Interviewer: The binder covers a mostly helical surface of an FAD/NAD(P)-binding protein from Glarea lozoyensis, where a hydrophobic patch lies among charged side chains. The binder is a nanobody, numbered sequentially along its chain.

Target: MVQRSSTYVVTIKSNNAAFSPLYGENSPANEDSDVLFLGMPNAVLKKLQVEGTSALCEADKEILAGLEKAGFKTDKGIDDSGIWFKYLQRGGGYYLDSGCSQLIADGKIAIKQGQEIVEVLPTGLKLTDGEILEADEIVWATGYGSMRSHCRTIFGDKVADQVHDVWGMDEEGEVRTMWRKSGHPGFWFMAGNLALCRWYSRMLALQIKAIEEGLSGYEDL

Starting nanobody: QVQLQESGGGLVQAGGSLRLSCAASGITISGNFLAWYRQTPGKQRERIAIILDTGMAFYVDSVKGRFTISRDDAKNTMYLQMNSLIPEDTAVYYCNLLLILIGSLLKFWGRGTQVTVSS

Here is the predicted structure of the unmutated complex.
Amino acid sequence: MVQRSSTYVVTIKSNNAAFSPLYGENSPANEDSDVLFLGMPNAVLKKLQVEGTSALCEADKEILAGLEKAGFKTDKGIDDSGIWFKYLQRGGGYYLDSGCSQLIADGKIAIKQGQEIVEVLPTGLKLTDGEILEADEIVWATGYGSMRSHCRTIFGDKVADQVHDVWGMDEEGEVRTMWRKSGHPGFWFMAGNLALCRWYSRMLALQIKAIEEGLSGYEDL
Amino acid sequence: QVQLQESGGGLVQAGGSLRLSCAASGITISGNFLAWYRQTPGKQRERIAIILDTGMAFYVDSVKGRFTISRDDAKNTMYLQMNSLIPEDTAVYYCNLLLILIGSLLKFWGRGTQVTVSS
Repeated sequence: MVQRSSTYVVTIKSNNAAFSPLYGENSPANEDSDVLFLGMPNAVLKKLQVEGTSALCEADKEILAGLEKAGFKTDKGIDDSGIWFKYLQRGGGYYLDSGCSQLIADGKIAIKQGQEIVEVLPTGLKLTDGEILEADEIVWATGYGSMRSHCRTIFGDKVADQVHDVWGMDEEGEVRTMWRKSGHPGFWFMAGNLALCRWYSRMLALQIKAIEEGLSGYEDL
Repeated sequence: QVQLQESGGGLVQAGGSLRLSCAASGITISGNFLAWYRQTPGKQRERIAIILDTGMAFYVDSVKGRFTISRDDAKNTMYLQMNSLIPEDTAVYYCNLLLILIGSLLKFWGRGTQVTVSS
């Protein structure tokens, strides 16, 4: 496995323990839990999640230590805030462990850390340090292109040149571009996981309706 | 109405033991992380022990090996067994839920229970 940077790793068990009080069999209704989770300013939520992230890392400390000993670099998310803000800031750079971490810790999966792939060869991969990794099969776990690039493919350059980058936080600590002004008054990103779609679809609809009814201008959003 | 009620505090001689209880009502502790906190006059409230929904527990260094957090989800109650008490353990002790996803306690503080350790 080739790892370029660091990854936030949490076990499925620990991640489910974080979510089950709000999104489990005995939790409040989803509408109430969404208000608790998504209804506060993201700058506040980010600070609050530092303590919870520390607790989850302590719960997973054995597997995390095993990963580090095997040469797999881990982190605690952006500003130690864990999985949620790494997701919102980066769109990735985390995984939920269901067994792969133990295979890495046991040395059954070797790690090449801190390198990038510079060339695909007939027999393997060439890395930035000049090493050649021989392989018969290559599995790409490299993610997806930006939604902004897909906007260009679907709607052309005139629309795409006006829209701003997605993911990451603005100066107020809120997610930029998605679910709000994109930069083009006729185009909106509806993005994220299904829970974010459930929550932000109402906010998006209210913004569009306010413009259509003459209650707000686009630049006033 | 959500309520957390701490009990079992009191005056104890150094080297003694106490068992604190936290009874929850209006909320189920099952499936939640639970924590004990303490506060001395003029200081911020500190988390000293956490217990996961699995029963796995973690402690700050100052109480590790002397204190044991436990939970009884059927009774909707958690406990703190405090052994080998020292005068520095004198504080008001509080219990709460730690809601990991929102990173904080939703102001479910009880009155606490006073622990006083005399030399």

How do they meet?

Designer: The binder's CDR3 residues I100, L101 and I102 cover the patch, around target A18, L22 and F37, while framework R47 pairs with target E51. Nothing here has been made or tested; structures and outcomes alike are computed.

Interviewer: Which binds more strongly, the starting design or a candidate with M56D, F58Y and I102L?

Designer: The candidate is predicted to, and becomes the parent, the best design so far. In CDR2, M56 only grazes target A59, whereas D56 forms a salt bridge with target K13. Y58 keeps the contact with target A59 but loses E58. L102 trades target M40 for L22 and L36, retaining F37. The new charge pair plausibly helps, though no change is isolated.

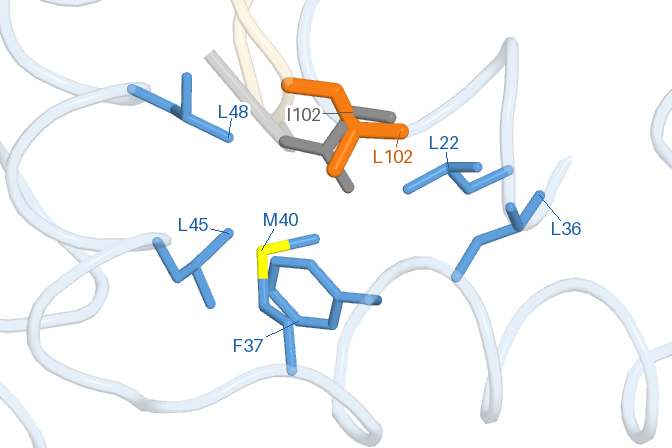
I102L beside target L22, L36, F37 and M40, with the old side chain gray, the new one orange and target residues blue. Each close-up shows one of several predicted models, with close polar atoms joined by dashes; the text counts only contacts that most of the models share.

Interviewer: How do G31D and Y59D affect the bound state?

Designer: They are predicted to stabilise it, and both are kept. D31 in CDR1 brushes target S20, P21 and N26, where glycine has no steady contact. Position 59 skims target K61 either way. Elsewhere, binder K107 gains a salt bridge with target E51 as S104 loses its hydrogen bond there, so the benefit may be indirect.

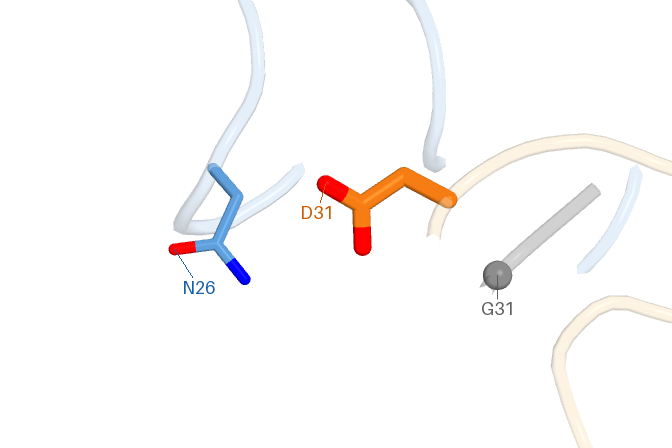
G31D beside target N26.

Interviewer: Are F33W and G103W a gain, a loss or neutral?

Designer: A large predicted loss. W33 leaves target A17 for A55 and L56. W103 reaches target F19, F37 and W84, among others, but gives up glycine's backbone hydrogen bond with target L48. The binder shifts, and its Y37 and R47 lose their bonds to target E51. The added bulk seems to cost these polar anchors.

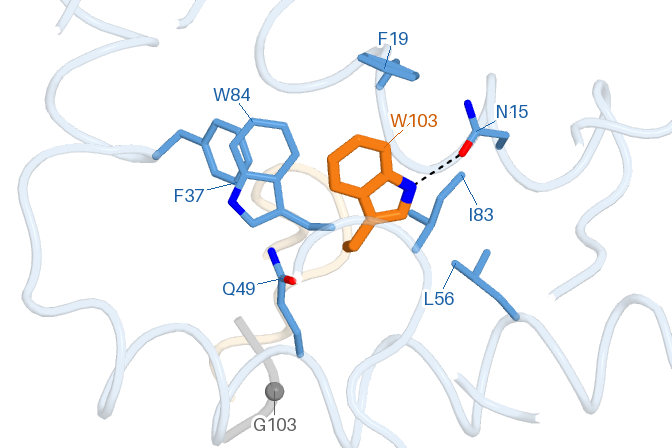
G103W near target N15, F19, F37 and W84, with the old binder laid onto the new pose.

Interviewer: Is binding worse or better with L101V and L102F?

Designer: Far worse, by prediction, with no reliable bound arrangement. The parent's L101 nestles among target A18, F19, L22 and F37, its backbone bonded to Q49. Valine may be too short for that site, though F102 could also contribute.

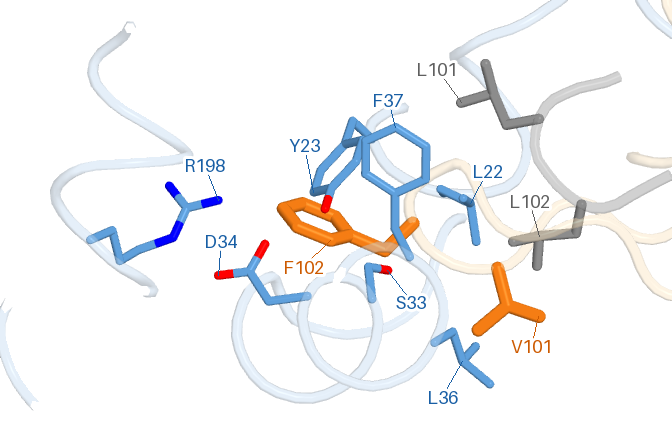
L101V and L102F near target L22, Y23, L36 and F37, laid onto the parent's pose.

Interviewer: Could D56F and L102P boost binding?

Designer: No, they likely reduce it sharply, and the placement becomes uncertain. Phenylalanine cannot form the salt bridge to target K13, and proline may distort the loop that meets target L22, L36 and F37.

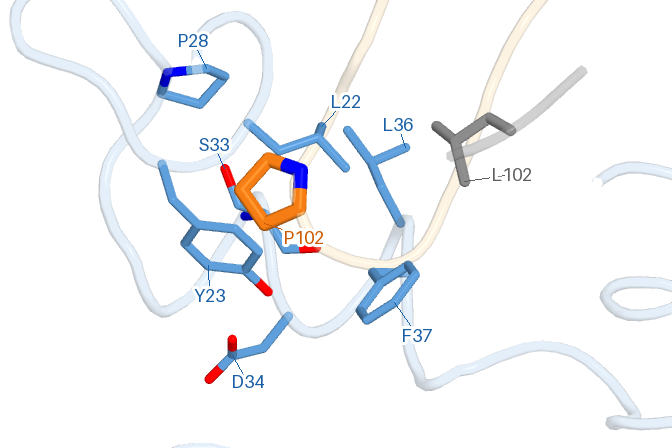
L102P near target L22, L36 and F37, laid onto the parent's pose.

Interviewer: Is binding better after I100L and G103D?

Designer: No, it is predicted to be worse. L100 touches target A18, G52 and L56, as isoleucine does. D103 loses the backbone bond to target L48 and puts a negative charge beside target E51, while binder L101 loses its bond to Q49. Repulsion is a plausible cause.

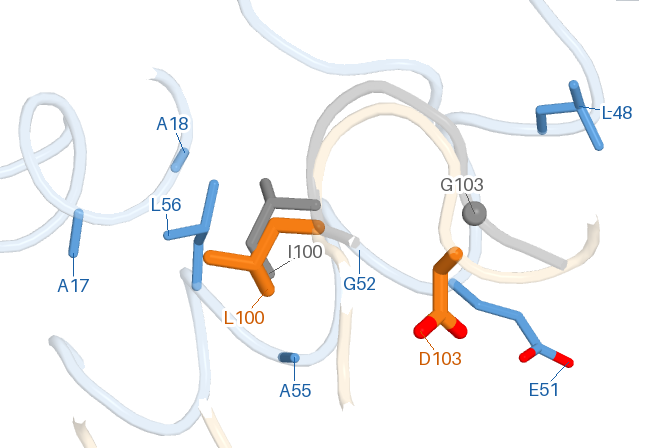
I100L and G103D near target A18, L48, E51, G52 and L56.

Interviewer: How does a candidate with L98G and L101I rank against the parent?

Designer: The parent appears far stronger, and the candidate has no dependable pose. Glycine removes the side chain resting on target E51 and may loosen CDR3. Isoleucine branches nearer the backbone than leucine, which may fit poorly against target F19 and F37.

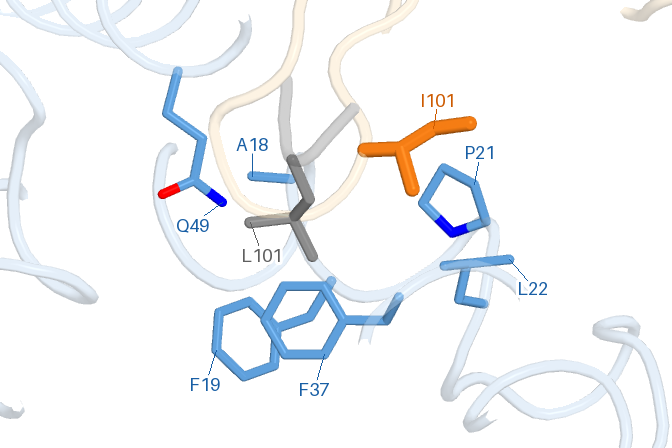
L101I near target A18, F19, L22 and F37.

Interviewer: What do D53V and L99V do to the bound state?

Designer: They destabilise it in the prediction. V53 trades a hydrogen bond with target S20 for contact with S14 and A17, and the shorter V99 hardly reaches target P21. The binder moves, again breaking the bonds from its Y37 and R47 to target E51. Greasy contact seems a poor substitute for that hydrogen bond.

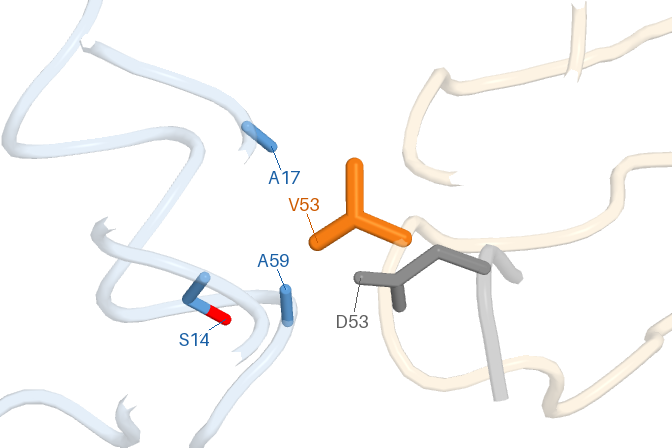
D53V near target S14 and A17, with the old binder laid onto the new pose.

Interviewer: How would you label I100Y with K107R?

Designer: A large predicted loss, without a trustworthy complex to inspect. I100 lies against target A18, G52 and L56, perhaps too close for a tyrosine ring. Arginine keeps the charge that pairs with target E51, so I suspect the tyrosine more.

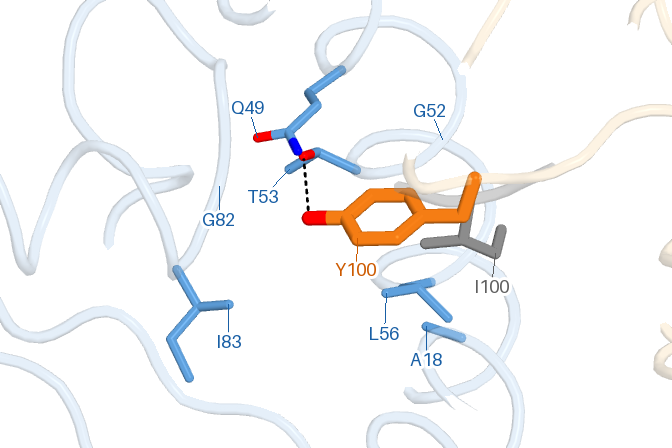
I100Y near target A18, G52 and L56.

Interviewer: Do F33I and L99W make binding worse or better?

Designer: Much better, as modelled, and this is the new parent. I33 keeps the contact with target A17 using less bulk, while W99 extends from target P21 to L22. Binder L52 and D56 also settle against target K13, and framework D61 pairs with target K61. The surfaces seem to fit more closely, though neither change can be credited alone.

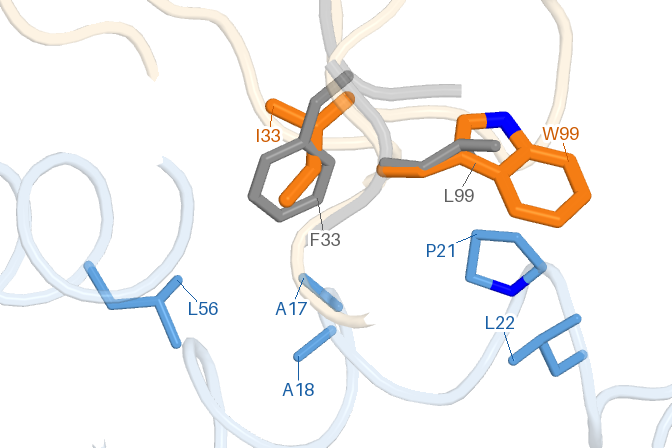
F33I and L99W near target A17, P21 and L22.

Interviewer: Could D31G and D56F strengthen binding?

Designer: No, they likely weaken it greatly. In this parent D31 hydrogen-bonds to target N26; glycine instead makes a backbone bond to S20. F56 still leans on target K13 but has no salt bridge, suggesting that touching the lysine cannot replace pairing with its charge.

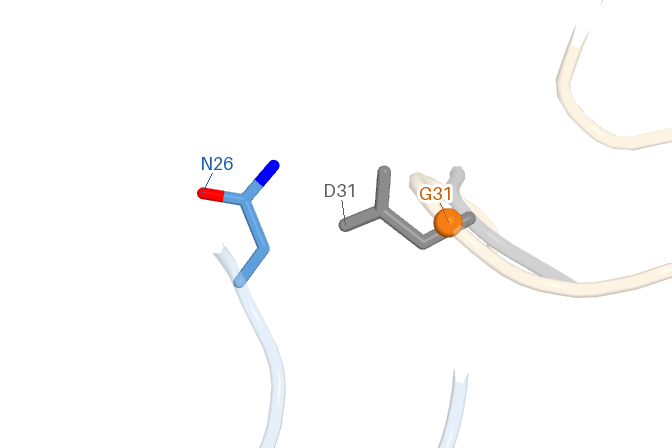
D31G beside target N26.

Interviewer: Is binding better after I33L and L102I, or not?

Designer: It is predicted to stay about level, so the parent stands. L33 still touches target A17, and I102 keeps target L22 and F37 while losing L36. These positions seem to tolerate swapping similar aliphatic side chains.

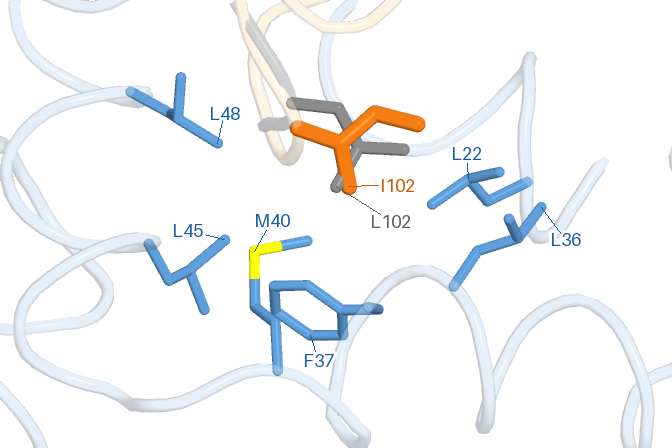
L102I near target L22, L36 and F37.

Interviewer: Which is stronger, the parent or a candidate with D56R and L101W?

Designer: The parent is expected to bind far more strongly, and the candidate cannot be placed with confidence. Arginine would set a positive charge by target K13, and tryptophan may overfill leucine's site by target F19 and F37.

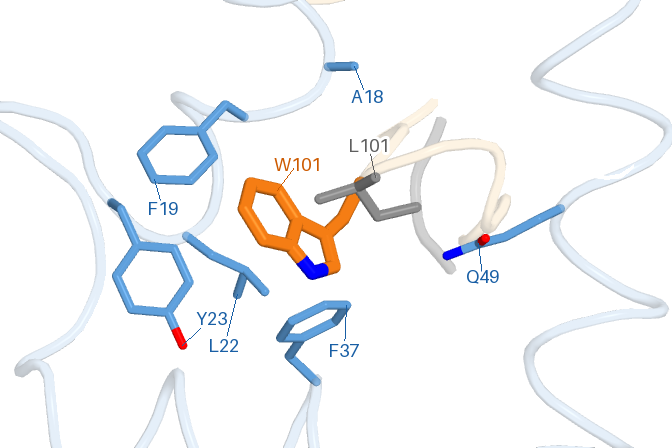
L101W near target A18, F19, L22 and F37.

Interviewer: How would you characterise D59Y and S104L?

Designer: The modelled bound state is destabilised. Position 59 keeps its backbone hydrogen bond to target K61, and 104 only skirts target L48 either way. Binder L98 loses target E51, but other polar bonds appear, so the contacts offer no clear explanation.

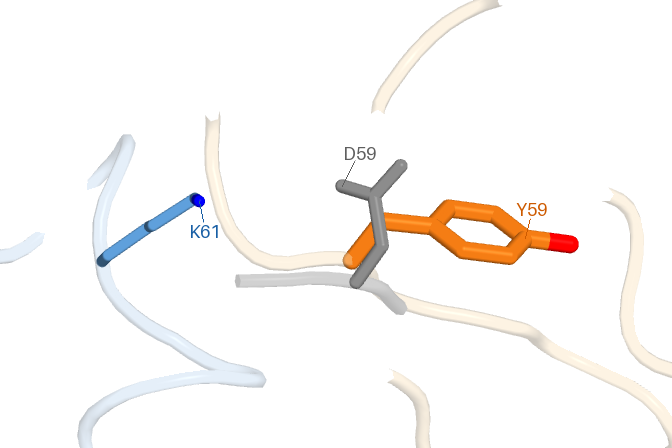
D59Y beside target K61.

Interviewer: Gain, loss or neutral for L98A and K107Q?

Designer: A predicted loss. L98 rests on target E51 and K107 forms a salt bridge with it, while neither replacement makes steady contact. That glutamate appears to reward both a covering side chain and an opposite charge.

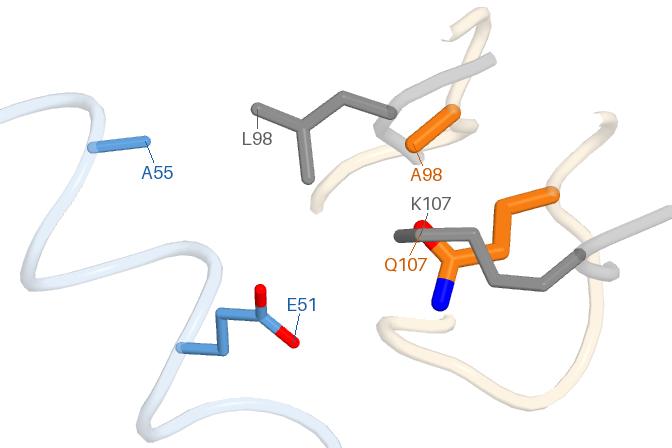
L98A and K107Q near target E51 and A55.

Interviewer: Worse or better with D56M and Y58F?

Designer: Worse, the prediction says. F58 touches target A59 as tyrosine does. M56 lies against target K13 without the salt bridge, and binder L52 loses that lysine. This fits a preference for aspartate, though the missing tyrosine hydroxyl may matter too.

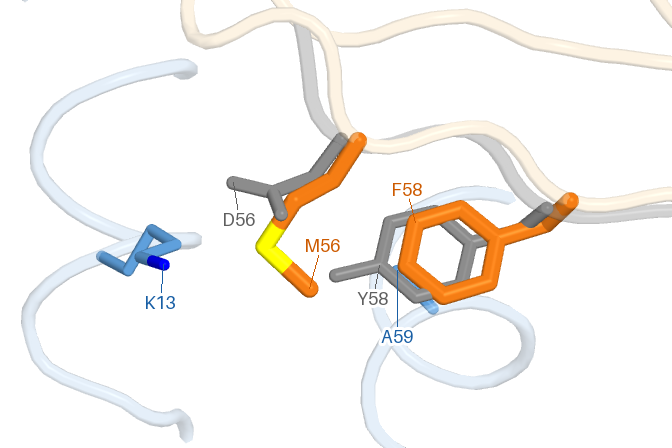
D56M and Y58F near target K13 and A59.

Interviewer: Could D59S and L102W boost binding?

Designer: Yes, they likely do, and both carry forward. S59 preserves the backbone bond to target K61. W102 covers target L22 and L36 but leaves F37; binder L101 regains target Y23, and W99 loses L22. The patch may be better filled, although the contacts alone don't show why. Position 102 evidently has room for a ring, which points toward L101V in the earlier pairing with L102F.

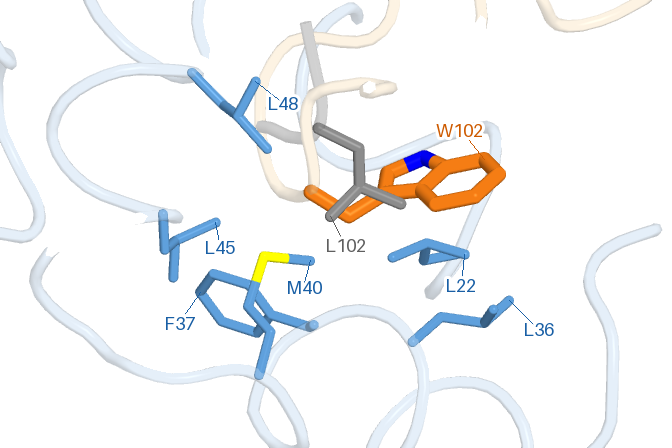
L102W near target L22, L36, F37 and M40.

Interviewer: Is binding better after Y58F and I100L?

Designer: No, it is predicted to be far worse. F58 still meets target A59, and L100 still meets target A18, G52 and L56. Binder L101 loses target Y23 and Y37 stops resting on E51, yet other contacts form, leaving so large a drop unexplained. Each change also appears in an earlier weaker candidate.

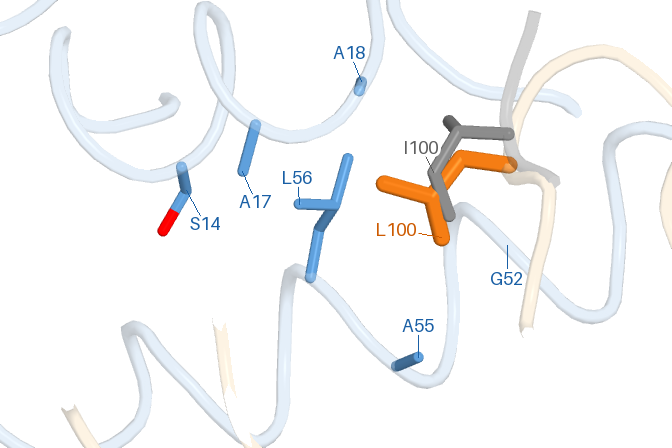
I100L near target A18, G52 and L56.

Interviewer: Which design comes out best overall?

Designer: The candidate that adds D59S and L102W. Relative to the start it carries G31D, F33I, M56D, F58Y, Y59S, L99W and I102W, and is predicted to bind far better, with a confidently modelled interface.

Its sequence: QVQLQESGGGLVQAGGSLRLSCAASGITISDNILAWYRQTPGKQRERIAIILDTGDAYSVDSVKGRFTISRDDAKNTMYLQMNSLIPEDTAVYYCNLLWILWGSLLKFWGRGTQVTVSS

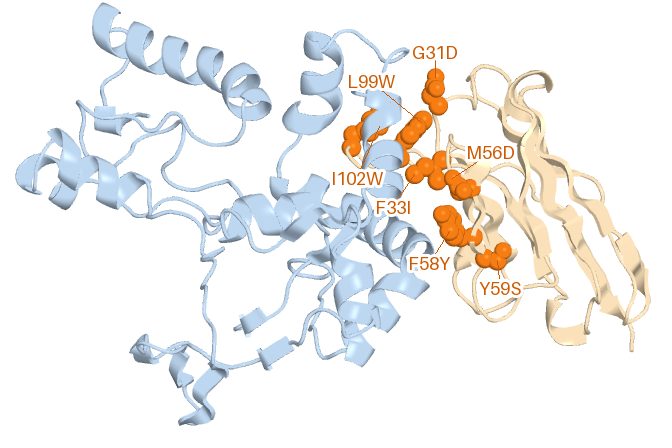
The final complex, target pale blue and binder pale orange, with side chains that differ from the start as orange spheres.

Interviewer: What does this target want from a binder?

Designer: The predictions favor a hydrophobic CDR3 on the patch: isoleucine at 100, leucine at 101 and a sizeable nonpolar residue at 102, with tryptophan there in the best design. Around it, they favor binder D56 on target K13, D53 on S20, D31 on N26, and Y37, R47, L98 and K107 around target E51. They also favor an aliphatic residue at 33, tyrosine at 58, tryptophan at 99 and glycine at 103. Because changes come in groups, these preferences are inferences. The predictions argue against reshaping 100 or 101, proline at 102, bulk or negative charge at 103, and giving up the charge pairs with target K13 and E51.